Mutating a minibinder against an SprT-like protein

The starting design is a 71-residue minibinder that lays two helices against a largely acidic surface of its target, an SprT-like domain-containing protein from a Candidatus Acetothermia bacterium. Every structure and binding outcome described here is computed rather than measured.

Target sequence: MPHRRKRLRWIKIGLARYELRWTIEGLRDGEEDGLFDPVGGTIKLHPELRDQPAEAFYVLVHELLHALIYTYGPRMSEAREEDLVTRWAMPLAEALVESGLVNLKEIKL

Starting design: MRRDPRDGLLFSWLYDRLERRIRRFEARIRALEADPSGSSAEEIAELRYRLRRAERQQEIVEEYAERVARR

Structure prediction before any mutation:
Amino acid sequence: MPHRRKRLRWIKIGLARYELRWTIEGLRDGEEDGLFDPVGGTIKLHPELRDQPAEAFYVLVHELLHALIYTYGPRMSEAREEDLVTRWAMPLAEALVESGLVNLKEIKL
Amino acid sequence: MRRDPRDGLLFSWLYDRLERRIRRFEARIRALEADPSGSSAEEIAELRYRLRRAERQQEIVEEYAERVARR
């Protein structure tokens, strides 16, 4: 069997598995860098971020926070959810990278 | 601002992306308001909502950067 580079293909949150996809499909042009799509079962990252690992990881953390709220609550308006996720995503991503728990040179998104 | 280079790169990227989105929303709203057809009211309202959201996100990012700079 040929050796394959391992890639992250899905993320499990609760009982759901979300496929990680590099795609512009469903992203508003020039307005969105990622999307959590619970109906489609995907987390999308804009393909332009393939060469920007810190920014891609930040966007992934942002969408994962939406997935956590979707799965575990609490219920909130779209505006409040986005404010909360925006407030948490950057410090969380920085904590994971600065601590060395996440290595941006080796991350396989 | 005096920042850790890692903090400055992500902050600069996100701040600039939000600023560009704000400018694009503003330009699109101006173009739709100039359209004599008058059939764009729902699109203008949606764009104004998204504009306010982008402005709010930029404020949140700025607040975080200010806290980091004080450390």

On the binder's first helix, L10, W13 and L14 cover a patch around target E55, Y58 and M90, while R17, R21 and F25 meet the target loop bearing E31 and D33. On the second helix, R50 reaches the same loop, and R53, R56, Q57, I60 and Y64 follow a helical stretch from target A79 to E94. Each trial mutates the parent, meaning the best design so far. Residues belong to the binder unless marked as the target's.

Trial 1 combines G8L, F11A, E33R and R53Q. G8 and E33 have no steady contacts, F11 grazes target M90, and R53 hydrogen-bonds to the backbone of target A79 and pairs with target D83. Swapping in these residues is predicted to leave binding about the same, so the parent stays. Q53 only brushes target A79 and E82, which suggests that the arginine's bonds are dispensable.

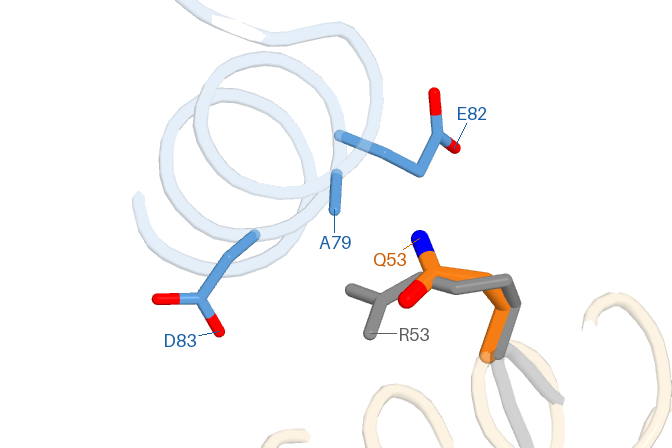
R53Q beside target A79, E82 and D83, with the old side chain gray, the new one orange and target residues blue. These views use one predicted model apiece and draw its polar contacts as dashes; the discussion ignores those that don't recur across predictions.

Trial 2 makes L10W, R21M, R53W and Y64W. L10 rests on target E55, Y58 and M90, R21 holds the acidic loop, R53 meets target A79 and D83, and Y64 covers target M90, P91 and E94. Following these mutations, predicted binding is severely impaired, and they are dropped. No reliable pose emerges. Three tryptophans may crowd the interface, but their effect cannot be separated from the loss of two positive charges.

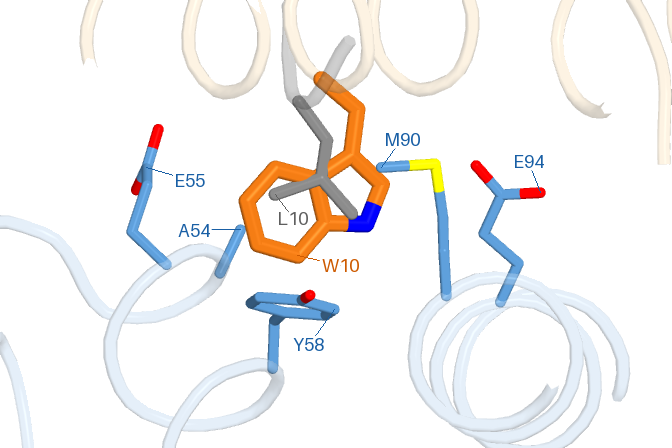
L10W, laid onto the parent's pose, near target E55, Y58 and M90.

Trial 3 makes F25M, where the phenylalanine lies against target E31. Modelled with the target, the variant seems no different as a binder, and the parent stays. Methionine keeps the contact, so an aromatic ring appears unnecessary here.

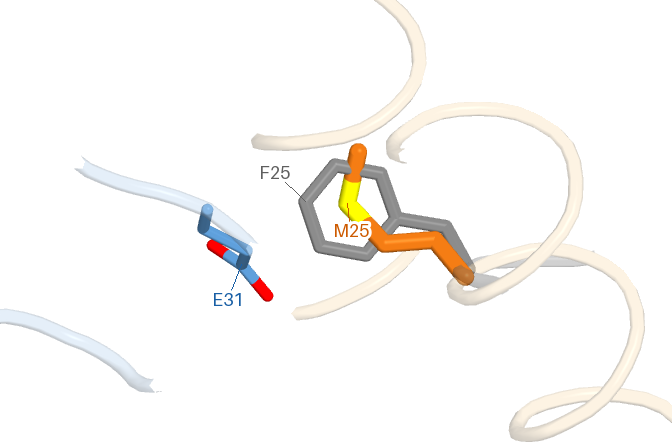
F25M beside target E31.

Trial 4 makes Y64L, replacing a ring that covers target M90 and P91 and hydrogen-bonds to target E94. Swapping in leucine is expected to give about as good a binder, and tyrosine remains. L64 sits against target R87, M90 and P91, so nonpolar contact may make up for the missing hydrogen bond.

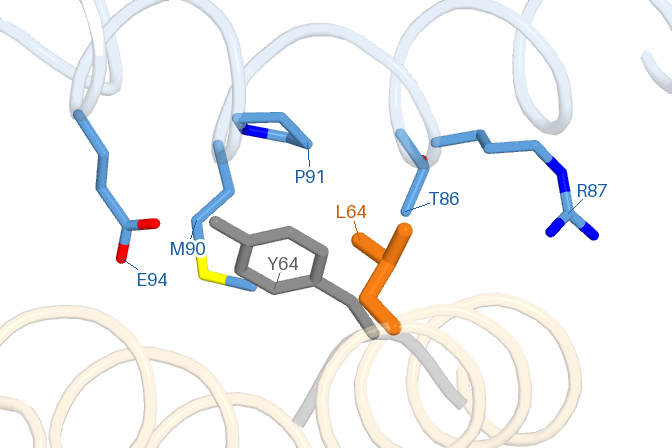
Y64L among target R87, M90, P91 and E94.

Trial 5 combines L9Q, F25Y, R56K and Q57N. L9 grazes target E55, F25 touches target E31, R56 pairs with target D83, and Q57 hydrogen-bonds to target E82 and T86. After these mutations, the modelled complex shows impaired binding, and the parent stays. K56 keeps the salt bridge and Y25 adds a hydrogen bond to target E31, but N57 loses both of glutamine's. Asparagine may be too short, though this trial does not isolate it.

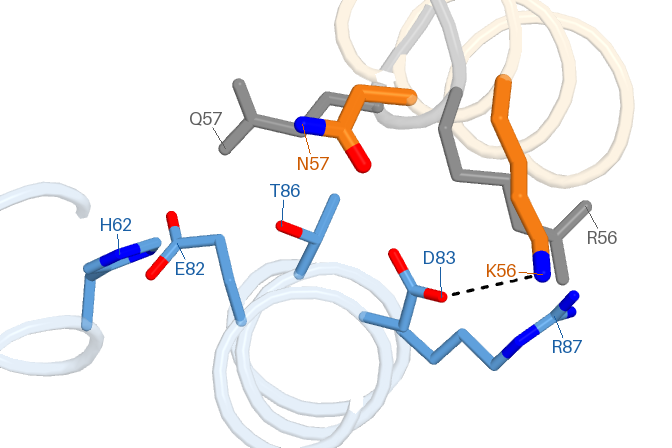
R56K and Q57N near target E82, D83, T86 and R87.

Trial 6 makes R24Y, F25L and S39N. R24 skims target D29 and G30, F25 meets target E31, and S39, in a loop, has no steady contact. The modelled variant appears to be a stronger binder and becomes the parent. Y24 lies against target G30 and E31, L25 keeps its predecessor's contact, and N39 stays free, while a few contacts elsewhere lapse. Glycine leaves the backbone exposed to a flat ring, making Y24 a plausible contributor.

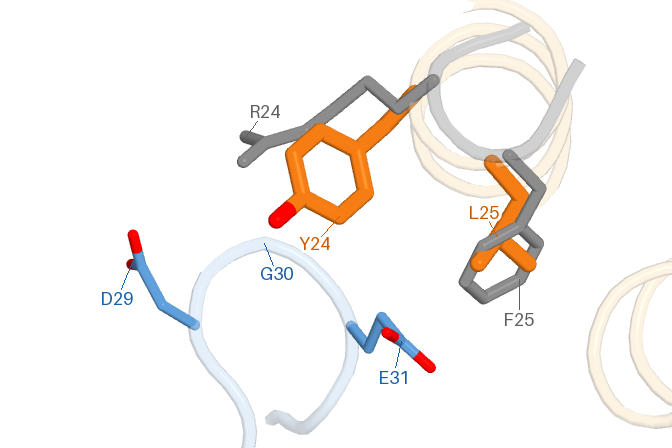
R24Y and F25L beside target D29, G30 and E31.

Trial 7 combines L14W, R21N, R50K and I60L. L14 touches target Y58, both arginines form salt bridges to the acidic loop, and I60 nestles among target D83, T86 and R87. Swapping in this set is predicted to leave a far weaker binder, so it is discarded. The variant cannot be placed with confidence, and no contacts are available to explain the loss.

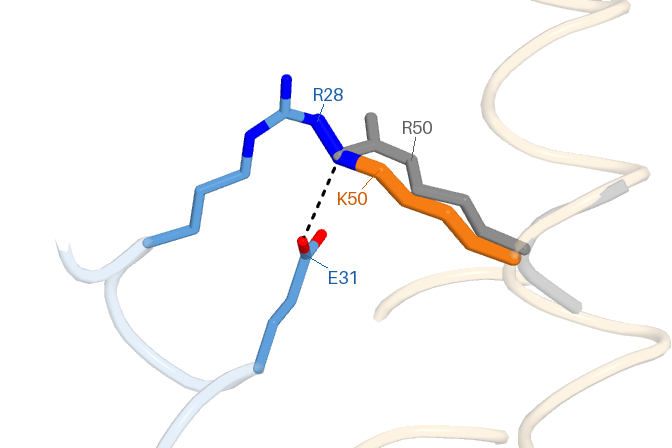
R50K near target R28 and E31.

Trial 8 makes R53I alone. In the current parent, R53 only grazes target E82. Following the mutation, the computed complex shows improved binding, and I53 is carried forward. It fits against target E78, A79 and E82, and nearby Y49 gains a hydrogen bond to the backbone of target A79, while some first-helix contacts rearrange. Although this patch is acidic, its alanine and the carbon stems of its glutamates probably suit a compact hydrophobic residue better than a flexible polar one.

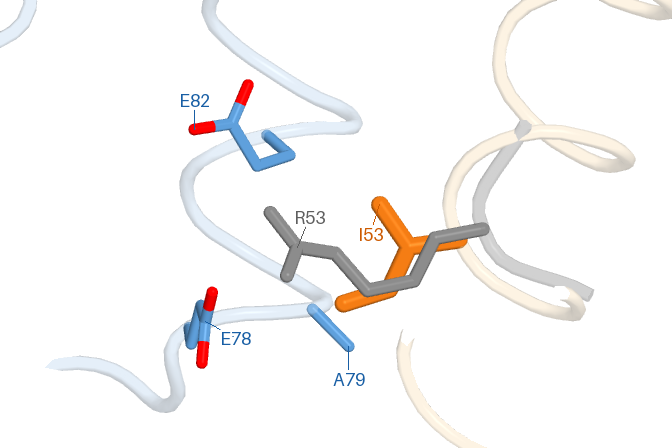
R53I beside target E78, A79 and E82.

Trial 9 combines F11E, L14F, I60V and V61A. F11, L14 and V61 all touch target M90, and I60 spans target D83, T86 and R87. In the model, this variant looks like a much weaker binder, and the parent stays. F14 reaches target T86, but V60 loses target D83, A61 loses target M90, and E11 brings negative charge near target E94. Thinner packing and repulsion are both plausible causes.

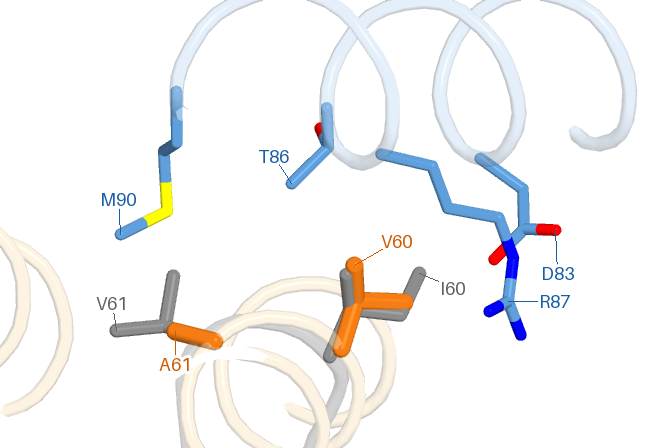
I60V and V61A near target D83, T86, R87 and M90.

Trial 10 makes R17Q, R21S, R50S and R56M. All four arginines form salt bridges: R17 to target D33 and E48, R21 and R50 to target E31, and R56 to target D83. Swapping in neutral residues is expected to weaken binding greatly, and the arginines are retained. No dependable pose is found. Charge pairing probably helps position the binder, though the share of each arginine is unknown.

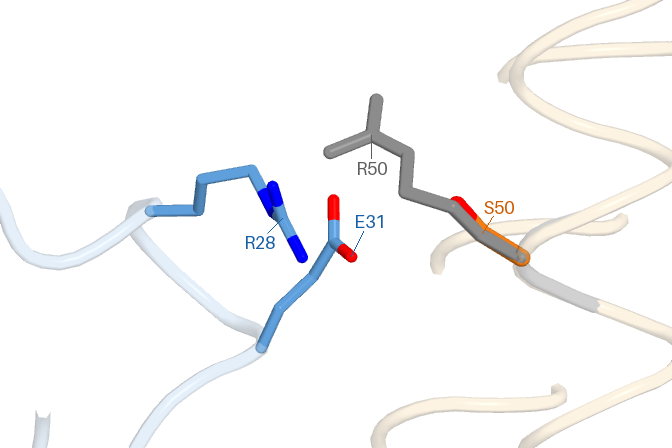
R50S, laid onto the parent's pose, near target R28 and E31.

Trial 11 combines R6L, D7M, F11S and L18Y. R6 and L18 lack steady contacts, D7 sits near the like-charged target E94, and F11 rests on target M90. With these mutations, the complex shows improved predicted binding, and the variant becomes the parent. M7 now leans on target E94, whereas L6, S11 and Y18 touch the target only lightly. Trading repulsion for packing at position 7 may help, even as E63 loses its salt bridge to target R87.

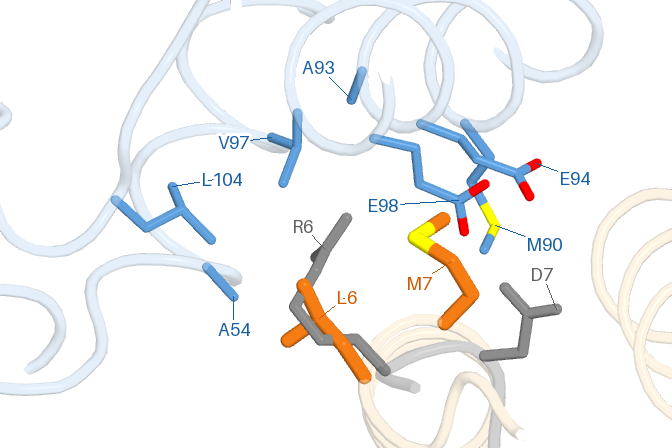
R6L and D7M near target A54, M90, E94, V97 and L104.

Trial 12 makes R17N, Y18H, R50P and Q57H. R17 and R50 form salt bridges to the acidic loop, Y18 brushes target Y58, H62 and T86, and Q57 bonds to target E82 and T86. The modelled variant is seemingly a far weaker binder and is set aside. Its pose is uncertain, but removing two arginines and putting proline into a helix could both be costly.

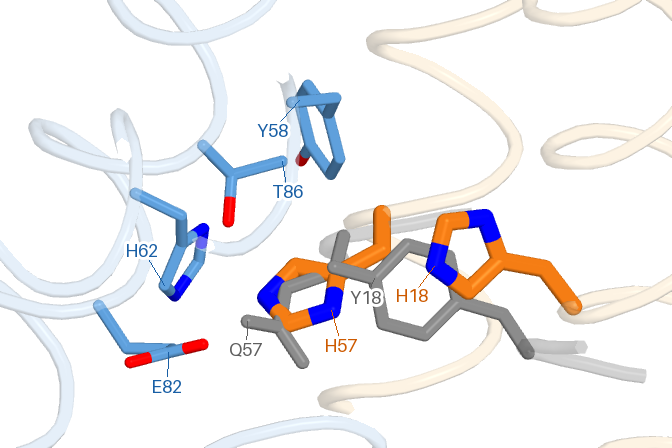
Q57H and Y18H near target Y58, H62, E82 and T86.

Trial 13 combines R2T, R3V, L9Y and Y49A. Of the old residues, only Y49 has steady contacts, with target E78 and A79. Swapping in the four is predicted to give a stronger binder, which becomes the parent. V3 settles against target V97 and E98, and Y9 lies on target E55 and hydrogen-bonds to it, while T2 and A49 stay clear. The additions on the first helix seem to outweigh the loss of Y49.

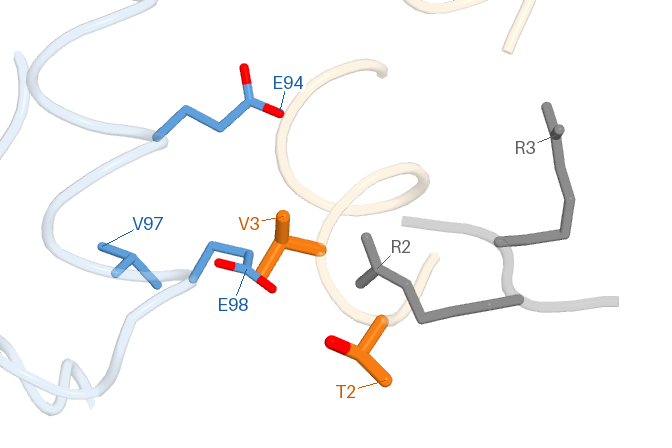
R3V and R2T near target E94, V97 and E98, with the old binder laid onto the new pose.

Trial 14 makes L14A, Y15K and S37G. L14 touches target Y58 and M90, and the other two have no lasting contact. Following these mutations, computed binding is essentially unchanged, and the parent stays. A14 still reaches target Y58, and W13 regains contact with that ring, perhaps compensating for the smaller side chain.

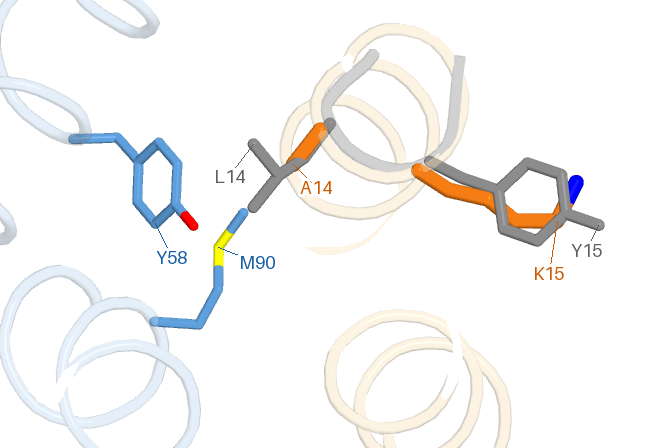
L14A and Y15K with target Y58 and M90.

Trial 15 makes E59Q at a second-helix position with no steady target contact. Modelled in the complex, the variant seems to bind about as well, and the parent stays. Q59 makes no steady contact either, which probably explains the indifference.

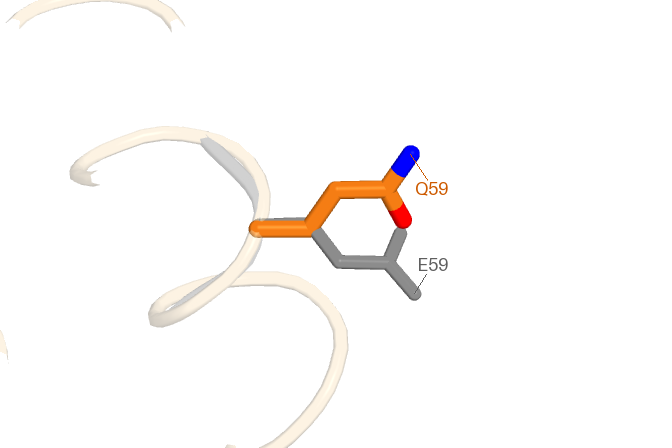
E59Q, with no target residue close enough to draw.

Trial 16 combines L10I, Y24H, I60Q and Y64L. L10 touches target A54, E55 and M90, Y24 lies along the acidic loop, and I60 and Y64 cover the stretch from target D83 to E94. Swapping in these residues is predicted to leave a much weaker binder, and the parent stays. The pose shifts: I10 disengages, H24 keeps only target E31, Q60 bonds to the backbone of target T86 and R87, L64 moves to target E94, and V3 loses its contacts. Since Y64L alone is neutral in an earlier parent, the other mutations, or the combination, are likelier causes.

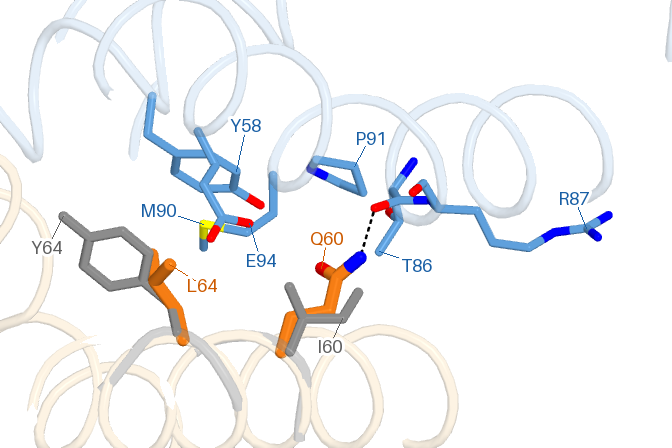
I60Q and Y64L near target T86, R87, M90 and E94, with the old binder laid onto the new pose.

The best design is the product of trial 13, which also carries the mutations of trials 6, 8 and 11. Its interface is modelled with confidence, and it is predicted to bind far better than the start.

Final design: MTVDPLMGYLSSWLYDRYERRIRYLEARIRALEADPSGNSAEEIAELRARLRIAERQQEIVEEYAERVARR

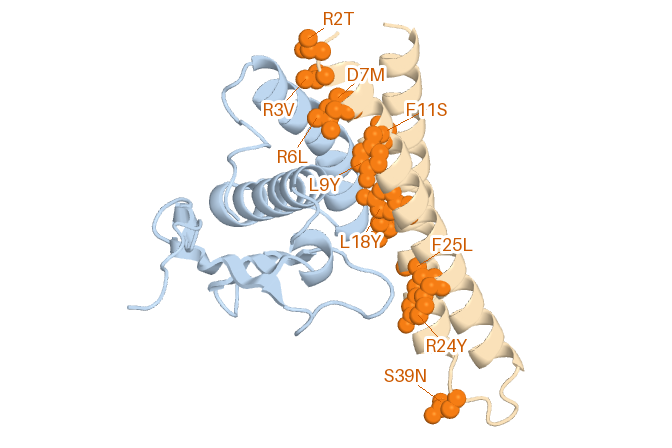
The final complex, with the target pale blue, the binder pale orange and side chains that differ from the start as orange spheres.

The predictions favor hydrophobic packing along the target's helices, combined with positive charge facing its acidic loop. On the first helix, that means nonpolar V3, M7 and L10 and aromatic Y9 and W13 around target E55, M90, E94 and V97. At the loop, it means arginines at 17, 21 and 50, tyrosine at 24 and a nonpolar residue at 25. On the second helix, isoleucine at 53 is the one gain traced to a single mutation, and it is accompanied by R56 for a salt bridge, Q57 for hydrogen bonds and I60 for packing. Position 64 accepts tyrosine or leucine, and position 14 tolerates alanine.

The warnings come from grouped mutations and are less certain. The predictions disfavor removing several loop-facing arginines, crowding the interface with tryptophans, shortening Q57, making positions 60 and 61 smaller or position 60 polar, placing acidic residues near target E94, and putting proline in a contacting helix.